Scientist: A tyrosine sits on a strand of our target, prefoldin subunit beta from Archaeoglobi, where a 93-residue minibinder meets it.

The target sequence is: MGELPPQVQNLVAQLQQLQQQLQAVITQRAQVEALLRDTEQALEELQKVDDETPVYKAVGNILVKEKKEDVIKELTEKKETYEIRIKTLQRQEEKLRERFAETQQKLQNLLSPQAG

The starting binder is: MRRLRVEVRKEGDEEPLVAEVEEPALEDAVYRLVVRLLKPGEFPALRIRVREVDEDGEEKELFSPSIVVEGGDPEEIARKIGELALEALREAQ

How do they fit together?

Colleague: All structures here are predicted, and the binding outcomes are computed from them, not measured. The tyrosine is target Y56. Binder strand 5 and the following loop make backbone hydrogen bonds with target P54, Y56, A58 and G60. Binder helix 2 covers target L63, while binder R9, E11, F43 and A45 face the target helix carrying E45.

Scientist: Judge the binder's E11->D variant: does binding drop?

Colleague: No, predicted binding climbs sharply, making this the running best. The shorter loop residue still lies against target Q41 and E45 and adds a hydrogen bond to the target's A42 backbone, while binder E76 drifts from target N61. A shorter acid may fit more comfortably beside this acidic helix.

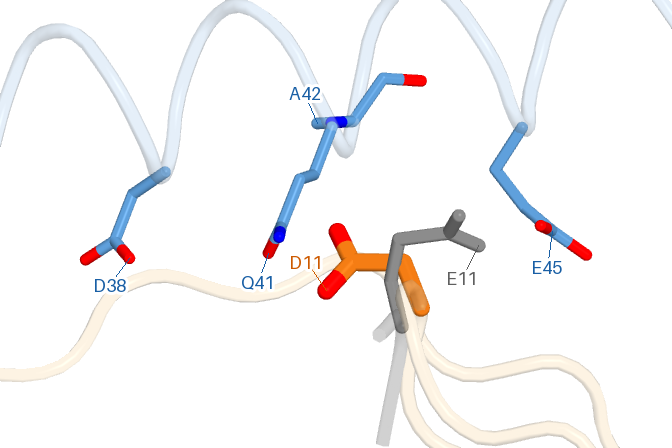
E11->D with the old side chain in gray, the new in orange, and target D38, Q41, A42 and E45 in blue. These views use one predicted model apiece and draw its polar contacts as dashes; some don't hold up in repeat predictions, and the text doesn't count them.

Scientist: What verdict would you give E76->Q, made on that running best?

Colleague: Neutral; computed binding is flat, so E76 stays. In helix 2, glutamate only grazes target G60 and N61. Glutamine settles against N61, but binder I77 leaves target G60, so the small changes may cancel.

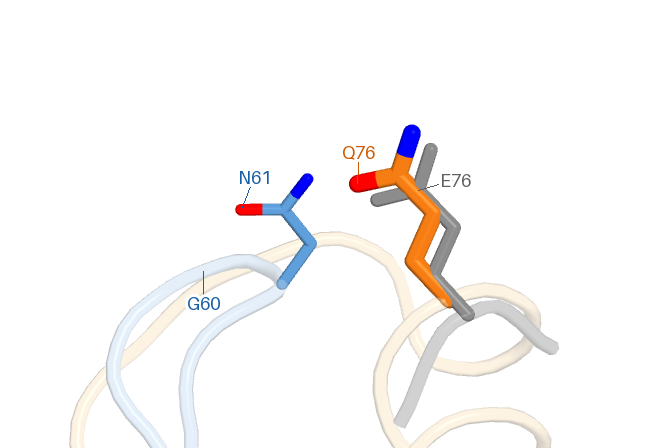
E76->Q beside target G60 and N61.

Scientist: Is D11->R + P65->I a weaker or stronger partner?

Colleague: Apparently neither, by prediction, and neither loop edit is kept. Arginine still touches target Q41 and E45 but lacks the A42 hydrogen bond. Isoleucine retains proline's contact with target Y56 and loses P54. Despite the acids nearby, the new positive charge forms no salt bridge.

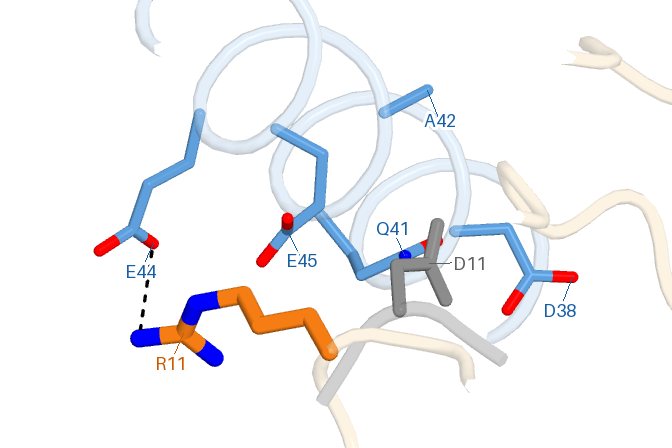
D11->R near target D38, Q41, A42, E44 and E45.

Scientist: Tighter or looser binding after F43->R?

Colleague: Neither, really, as modelled, so F43 remains. Both loop residues touch target L35 and make a backbone hydrogen bond to D38. Arginine also leans on target D38 but approaches the target's positive K78, which may offset any attraction.

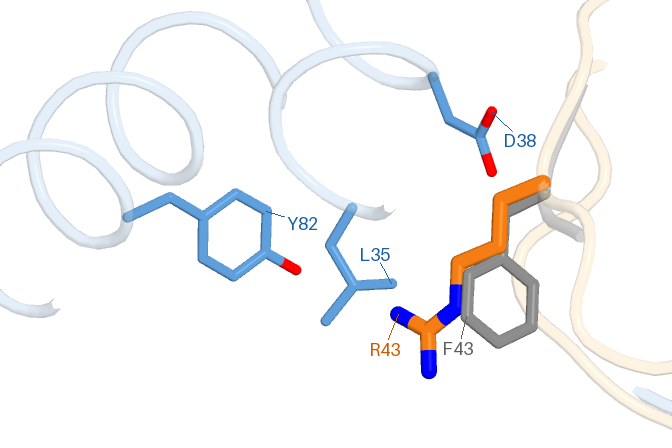
F43->R with target L35, D38 and Y82.

Scientist: Does V68->W impair binding?

Colleague: Yes, predicted binding is badly impaired, and the edit is dropped. Valine on strand 5 nestles among target L46, V71 and L75 while its backbone pairs with Y56 and A58. Tryptophan may be too bulky there, but this design cannot be placed reliably, so its contacts are unknown.

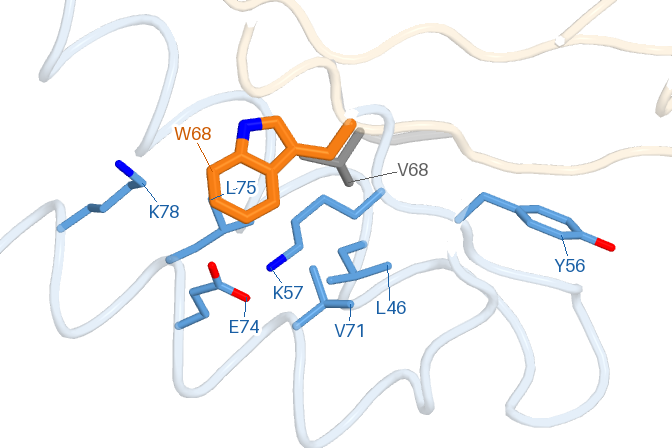
V68->W among target L46, Y56, K57, V71, E74, L75 and K78.

Scientist: Judge V69->W: does binding drop?

Colleague: Yes, it is predicted to drop steeply, so V69 stays. Either residue at this strand 5 position only brushes target A58. Elsewhere, binder D11 loses its bond to target A42 and binder V68 leaves target L46. The large ring may shift the binder's seating, though its own contacts don't explain the loss.

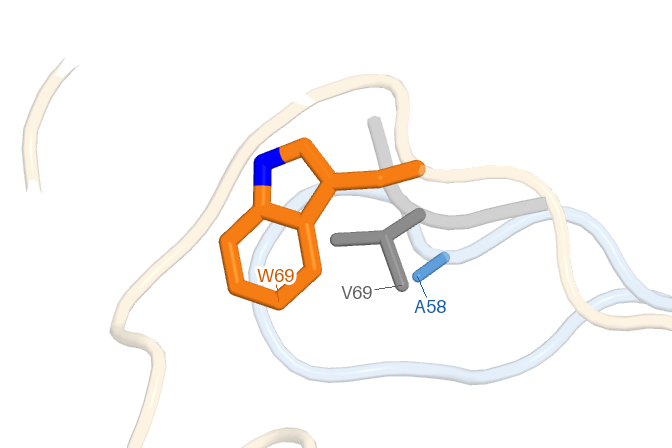
V69->W next to target A58.

Scientist: What is your verdict on R9->Y?

Colleague: Unfavourable; computed binding goes down, and R9 is retained. Arginine on strand 1 forms a salt bridge with target E45, whereas tyrosine finds no lasting partner. Binder D11 also loses target A42 and E45, and binder F43 its bond to target D38. The charge pair probably steadies this side of the interface.

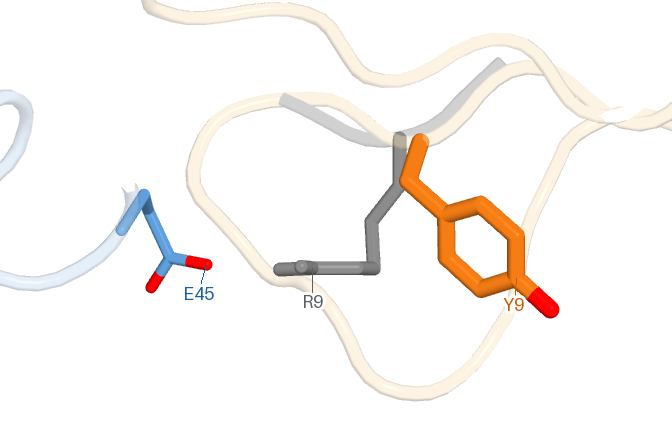
R9->Y with target E45.

Scientist: Does D11->N make a weaker or stronger partner?

Colleague: Neither, the predictions suggest, so D11 stays. Asparagine keeps the contacts with target Q41 and E45 and hydrogen bonds to Q41 in place of A42. Neither the negative charge nor the A42 bond seems essential.

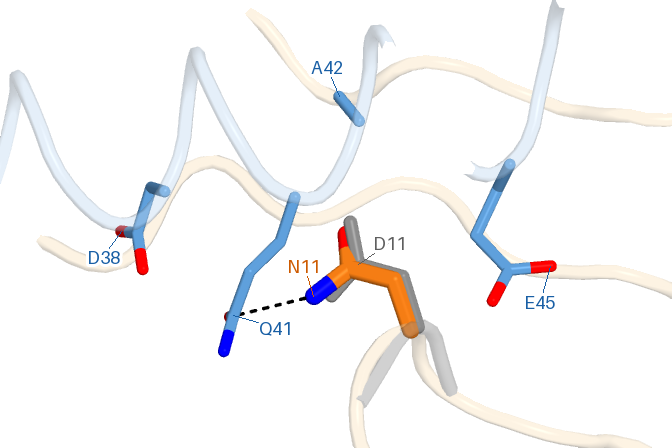
D11->N beside target D38, Q41, A42 and E45.

Scientist: Tighter or looser after R47->L?

Colleague: Much looser, as modelled, so it is set aside. Arginine on strand 3 only skims target V49 and T53. Leucine lies against target E45, while binder P65 loses target P54 and binder V68 loses target V71. Replacing a positive side chain with a greasy one beside an acid may be costly, even when the original makes little direct contact.

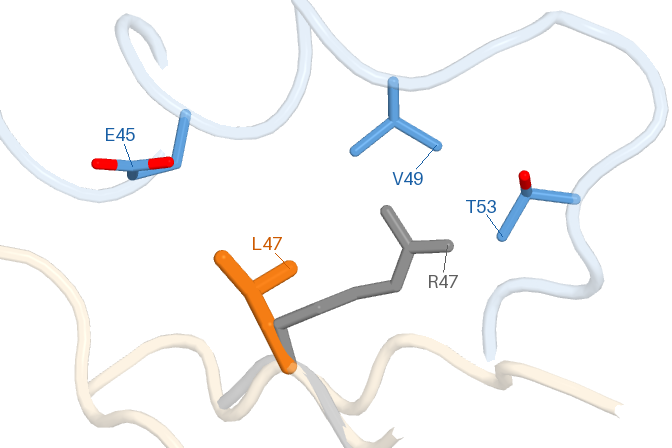
R47->L near target E45, V49 and T53.

Scientist: Does E76->K + I81->M impair binding?

Colleague: No; expected binding is left intact, and the running best is unchanged. On helix 2, lysine reaches target N61, which glutamate hardly meets, and methionine covers target L63 as isoleucine does. Binder G71 switches its backbone bond from target G60 to A58. This edge seems able to rearrange at little cost.

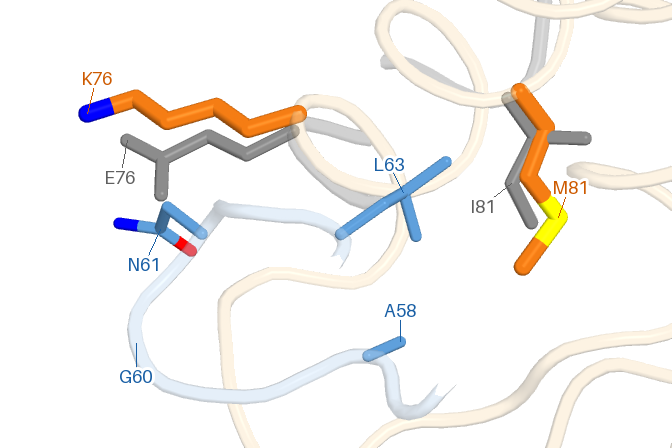
E76->K + I81->M with target A58, G60, N61 and L63.

Scientist: Judge R47->M + G72->H: does binding fall?

Colleague: Yes, it falls a long way in the prediction, and both edits are dropped. Methionine, like leucine, rests on target E45, and histidine in the loop gives up glycine's faint contact with target G60. Binder P65 again loses target P54. The resemblance to R47->L casts suspicion on position 47, but histidine could contribute.

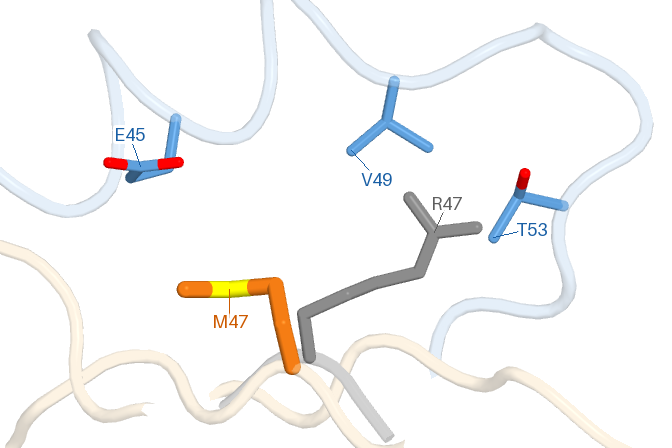
R47->M near target E45, V49 and T53.

Scientist: What verdict does G41->R + V68->Y get?

Colleague: Very unfavourable; modelled binding goes far down, so neither is kept. Tyrosine preserves the strand pairing and the contact with target L75, but trades target L46 and V71 for K57 and a hydrogen bond to K78. Arginine in the loop loses glycine's glancing contact with target D38. Poor room for a ring would fit V68->W, though these two edits aren't separated.

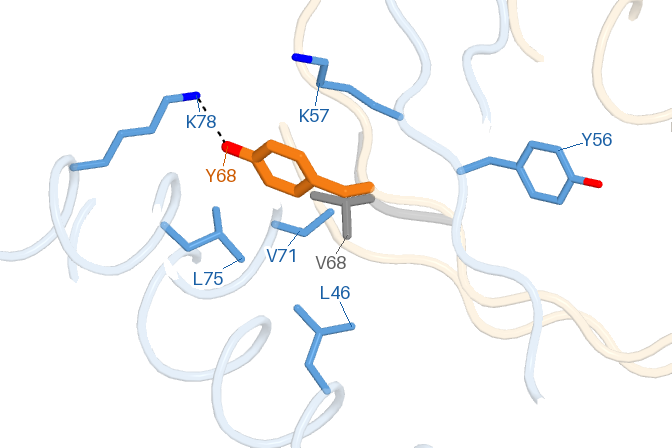
V68->Y among target L46, Y56, K57, V71, L75 and K78.

Scientist: Is the S66->L design a weaker or stronger partner?

Colleague: Stronger, it appears from the prediction, and it becomes the running best, carrying D11 along. Serine on strand 5 offers only backbone bonds to target P54 and Y56. Leucine keeps those and reaches target E45, L46 and V49. Burying that largely hydrophobic patch probably outweighs binder V68's lost contacts with target L46 and L75.

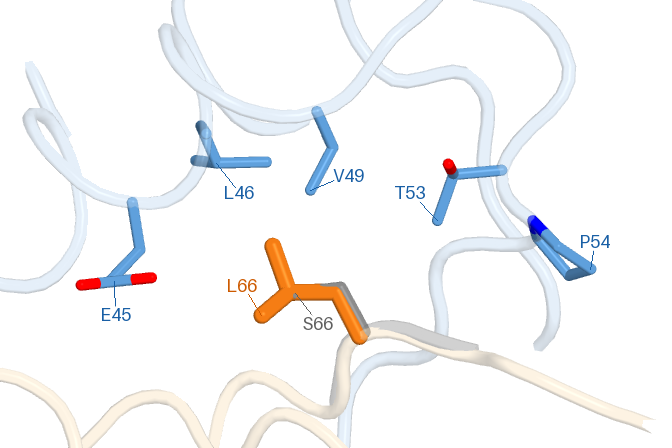
S66->L with target E45, L46, V49, T53 and P54.

Scientist: Tighter or looser with D11->S + P44->V?

Colleague: Neither, by computation, so the pair isn't carried forward. Serine touches target Q41 but lets go of E45 and A42. Loop position 44 has no consistent partner as proline or valine. Next door, binder F43 moves from target L35 and D38 to T39 and L75, perhaps an even exchange.

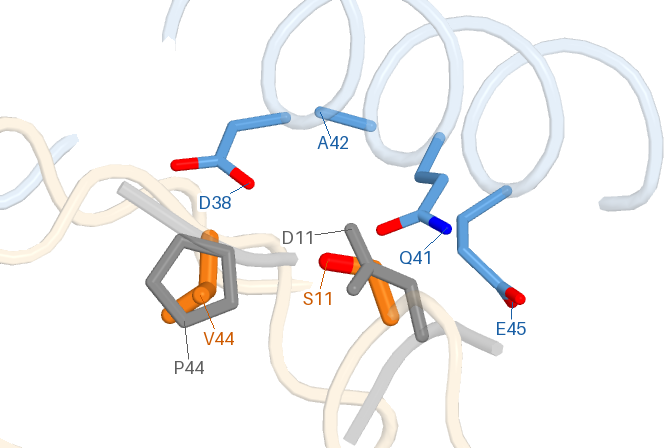
D11->S + P44->V with target D38, Q41, A42 and E45.

Scientist: Does D11->Q impair binding?

Colleague: No; predicted binding is about the same, and D11 remains. Glutamine keeps aspartate's contacts and adds hydrogen bonds to target Q41 and the D38 backbone. Such bonds may earn little because they replace bonds to water.

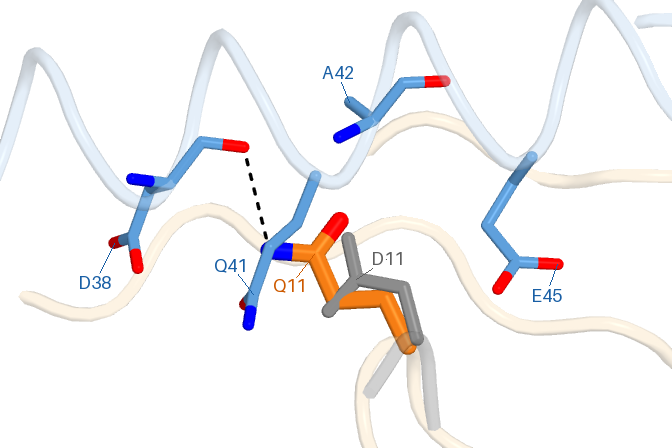
D11->Q beside target D38, Q41, A42 and E45.

Scientist: Judge R47->H + V68->W: does binding drop?

Colleague: Yes, computed binding drops heavily, and both are discarded. Histidine exchanges arginine's light touch on target V49 and T53 for E45. Tryptophan keeps valine's backbone bonds and spreads over target K57, V71, E74, L75 and K78, but binder A45 loses target A42 and E45, and binder F43 its bond to target D38. The ring may wedge the binder off that helix, though either edit could be responsible.

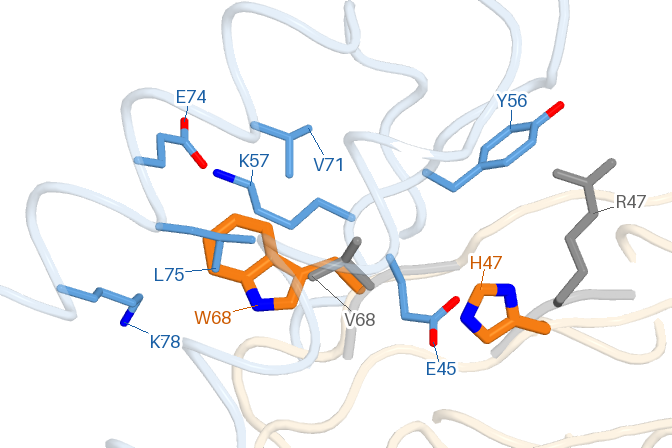
R47->H + V68->W with target E45, Y56, K57, V71, E74, L75 and K78.

Scientist: Your verdict on G71->S?

Colleague: Neutral; expected binding is flat, so glycine stays. Serine keeps this loop's backbone bond to target G60 and adds a backbone bond to A58 and a side-chain bond to G60. Binder I77 shifts from target G60 to A58. The contacts don't explain why the added bonds bring no gain.

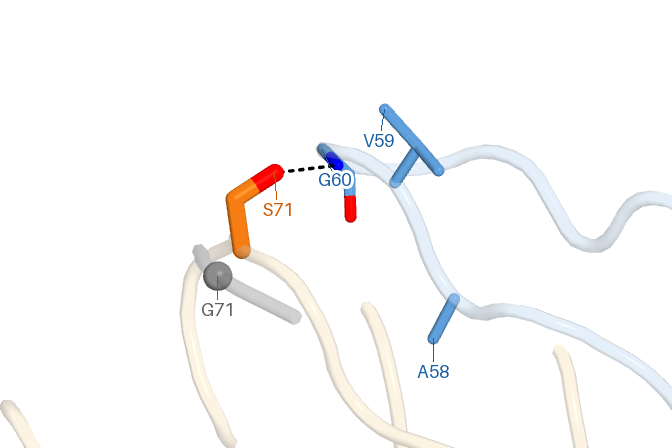
G71->S alongside target A58, V59 and G60.

Scientist: Is A45->V + L84->F a weaker or stronger partner?

Colleague: Weaker, as predicted, and neither edit is adopted. On strand 3, valine keeps alanine's contact with target A42 but loses E45. On helix 2, phenylalanine covers target Y56 and L63, as leucine does. Binder P65 loses target P54 and binder L66 loses target E45, so extra bulk at either site may disturb the fit.

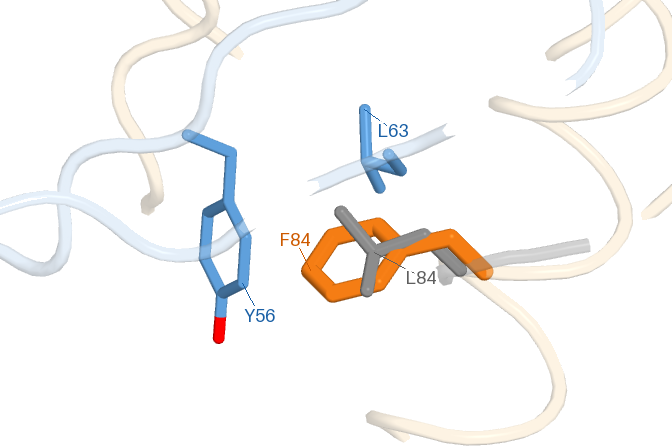
L84->F with target Y56 and L63.

Scientist: Tighter or looser after D11->S + G41->D?

Colleague: Tighter, as modelled, and this becomes the running best. Serine lies against target Q41 and E45 without the A42 bond, and aspartate at 41, like glycine, scarcely reaches target D38. These contacts don't account for the gain. The flat result for D11->S + P44->V hints at a role for position 41, but no design isolates either edit.

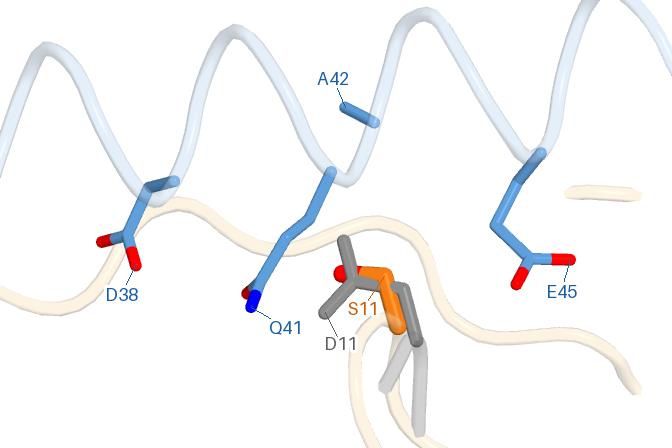
D11->S beside target D38, Q41, A42 and E45.

Scientist: Which design ranks highest overall?

Colleague: The one with E11->S + G41->D + S66->L relative to the start. It is predicted to bind far better than the starting binder, with a confidently modelled interface.

Its sequence is: MRRLRVEVRKSGDEEPLVAEVEEPALEDAVYRLVVRLLKPDEFPALRIRVREVDEDGEEKELFSPLIVVEGGDPEEIARKIGELALEALREAQ

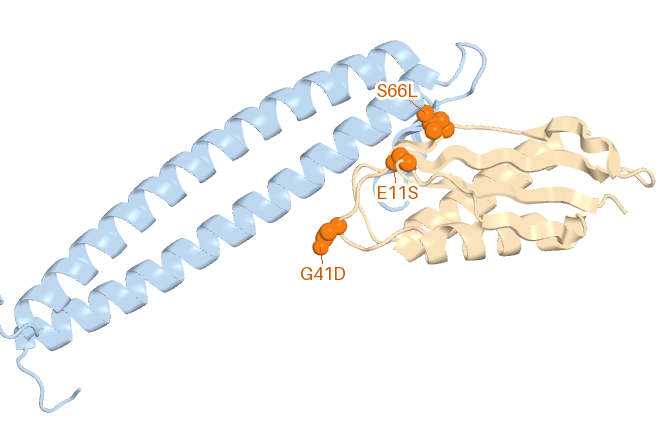
The whole final complex, with the target pale blue, the binder pale orange and side chains that differ from the start as orange spheres.

Scientist: So what does this target want from a binder?

Colleague: The predictions favor a binder strand paired with the target's backbone around Y56 and A58. Along it, they favor leucine at 66 to cover target L46 and V49, and compact valines at 68 and 69. Binder P65, I67, I81 and L84 supply hydrophobic cover for target Y56 and L63. Binder E70 forms salt bridges with target K57 and K78, although no edit tests it.

Facing the target's acidic helix, they favor arginine at binder position 9, paired with target E45, and arginine at 47, which touches target V49 in the final design. Binder position 11 accepts several polar side chains, and serine there does well together with aspartate at 41. Extra hydrogen bonds at binder 11 or 71 do not by themselves raise predicted binding.

On the binder, the predictions argue against glutamate at 11, large aromatic rings at 68 or 69, giving up the arginine at 9 or 47, and enlarging 45 and 84 together.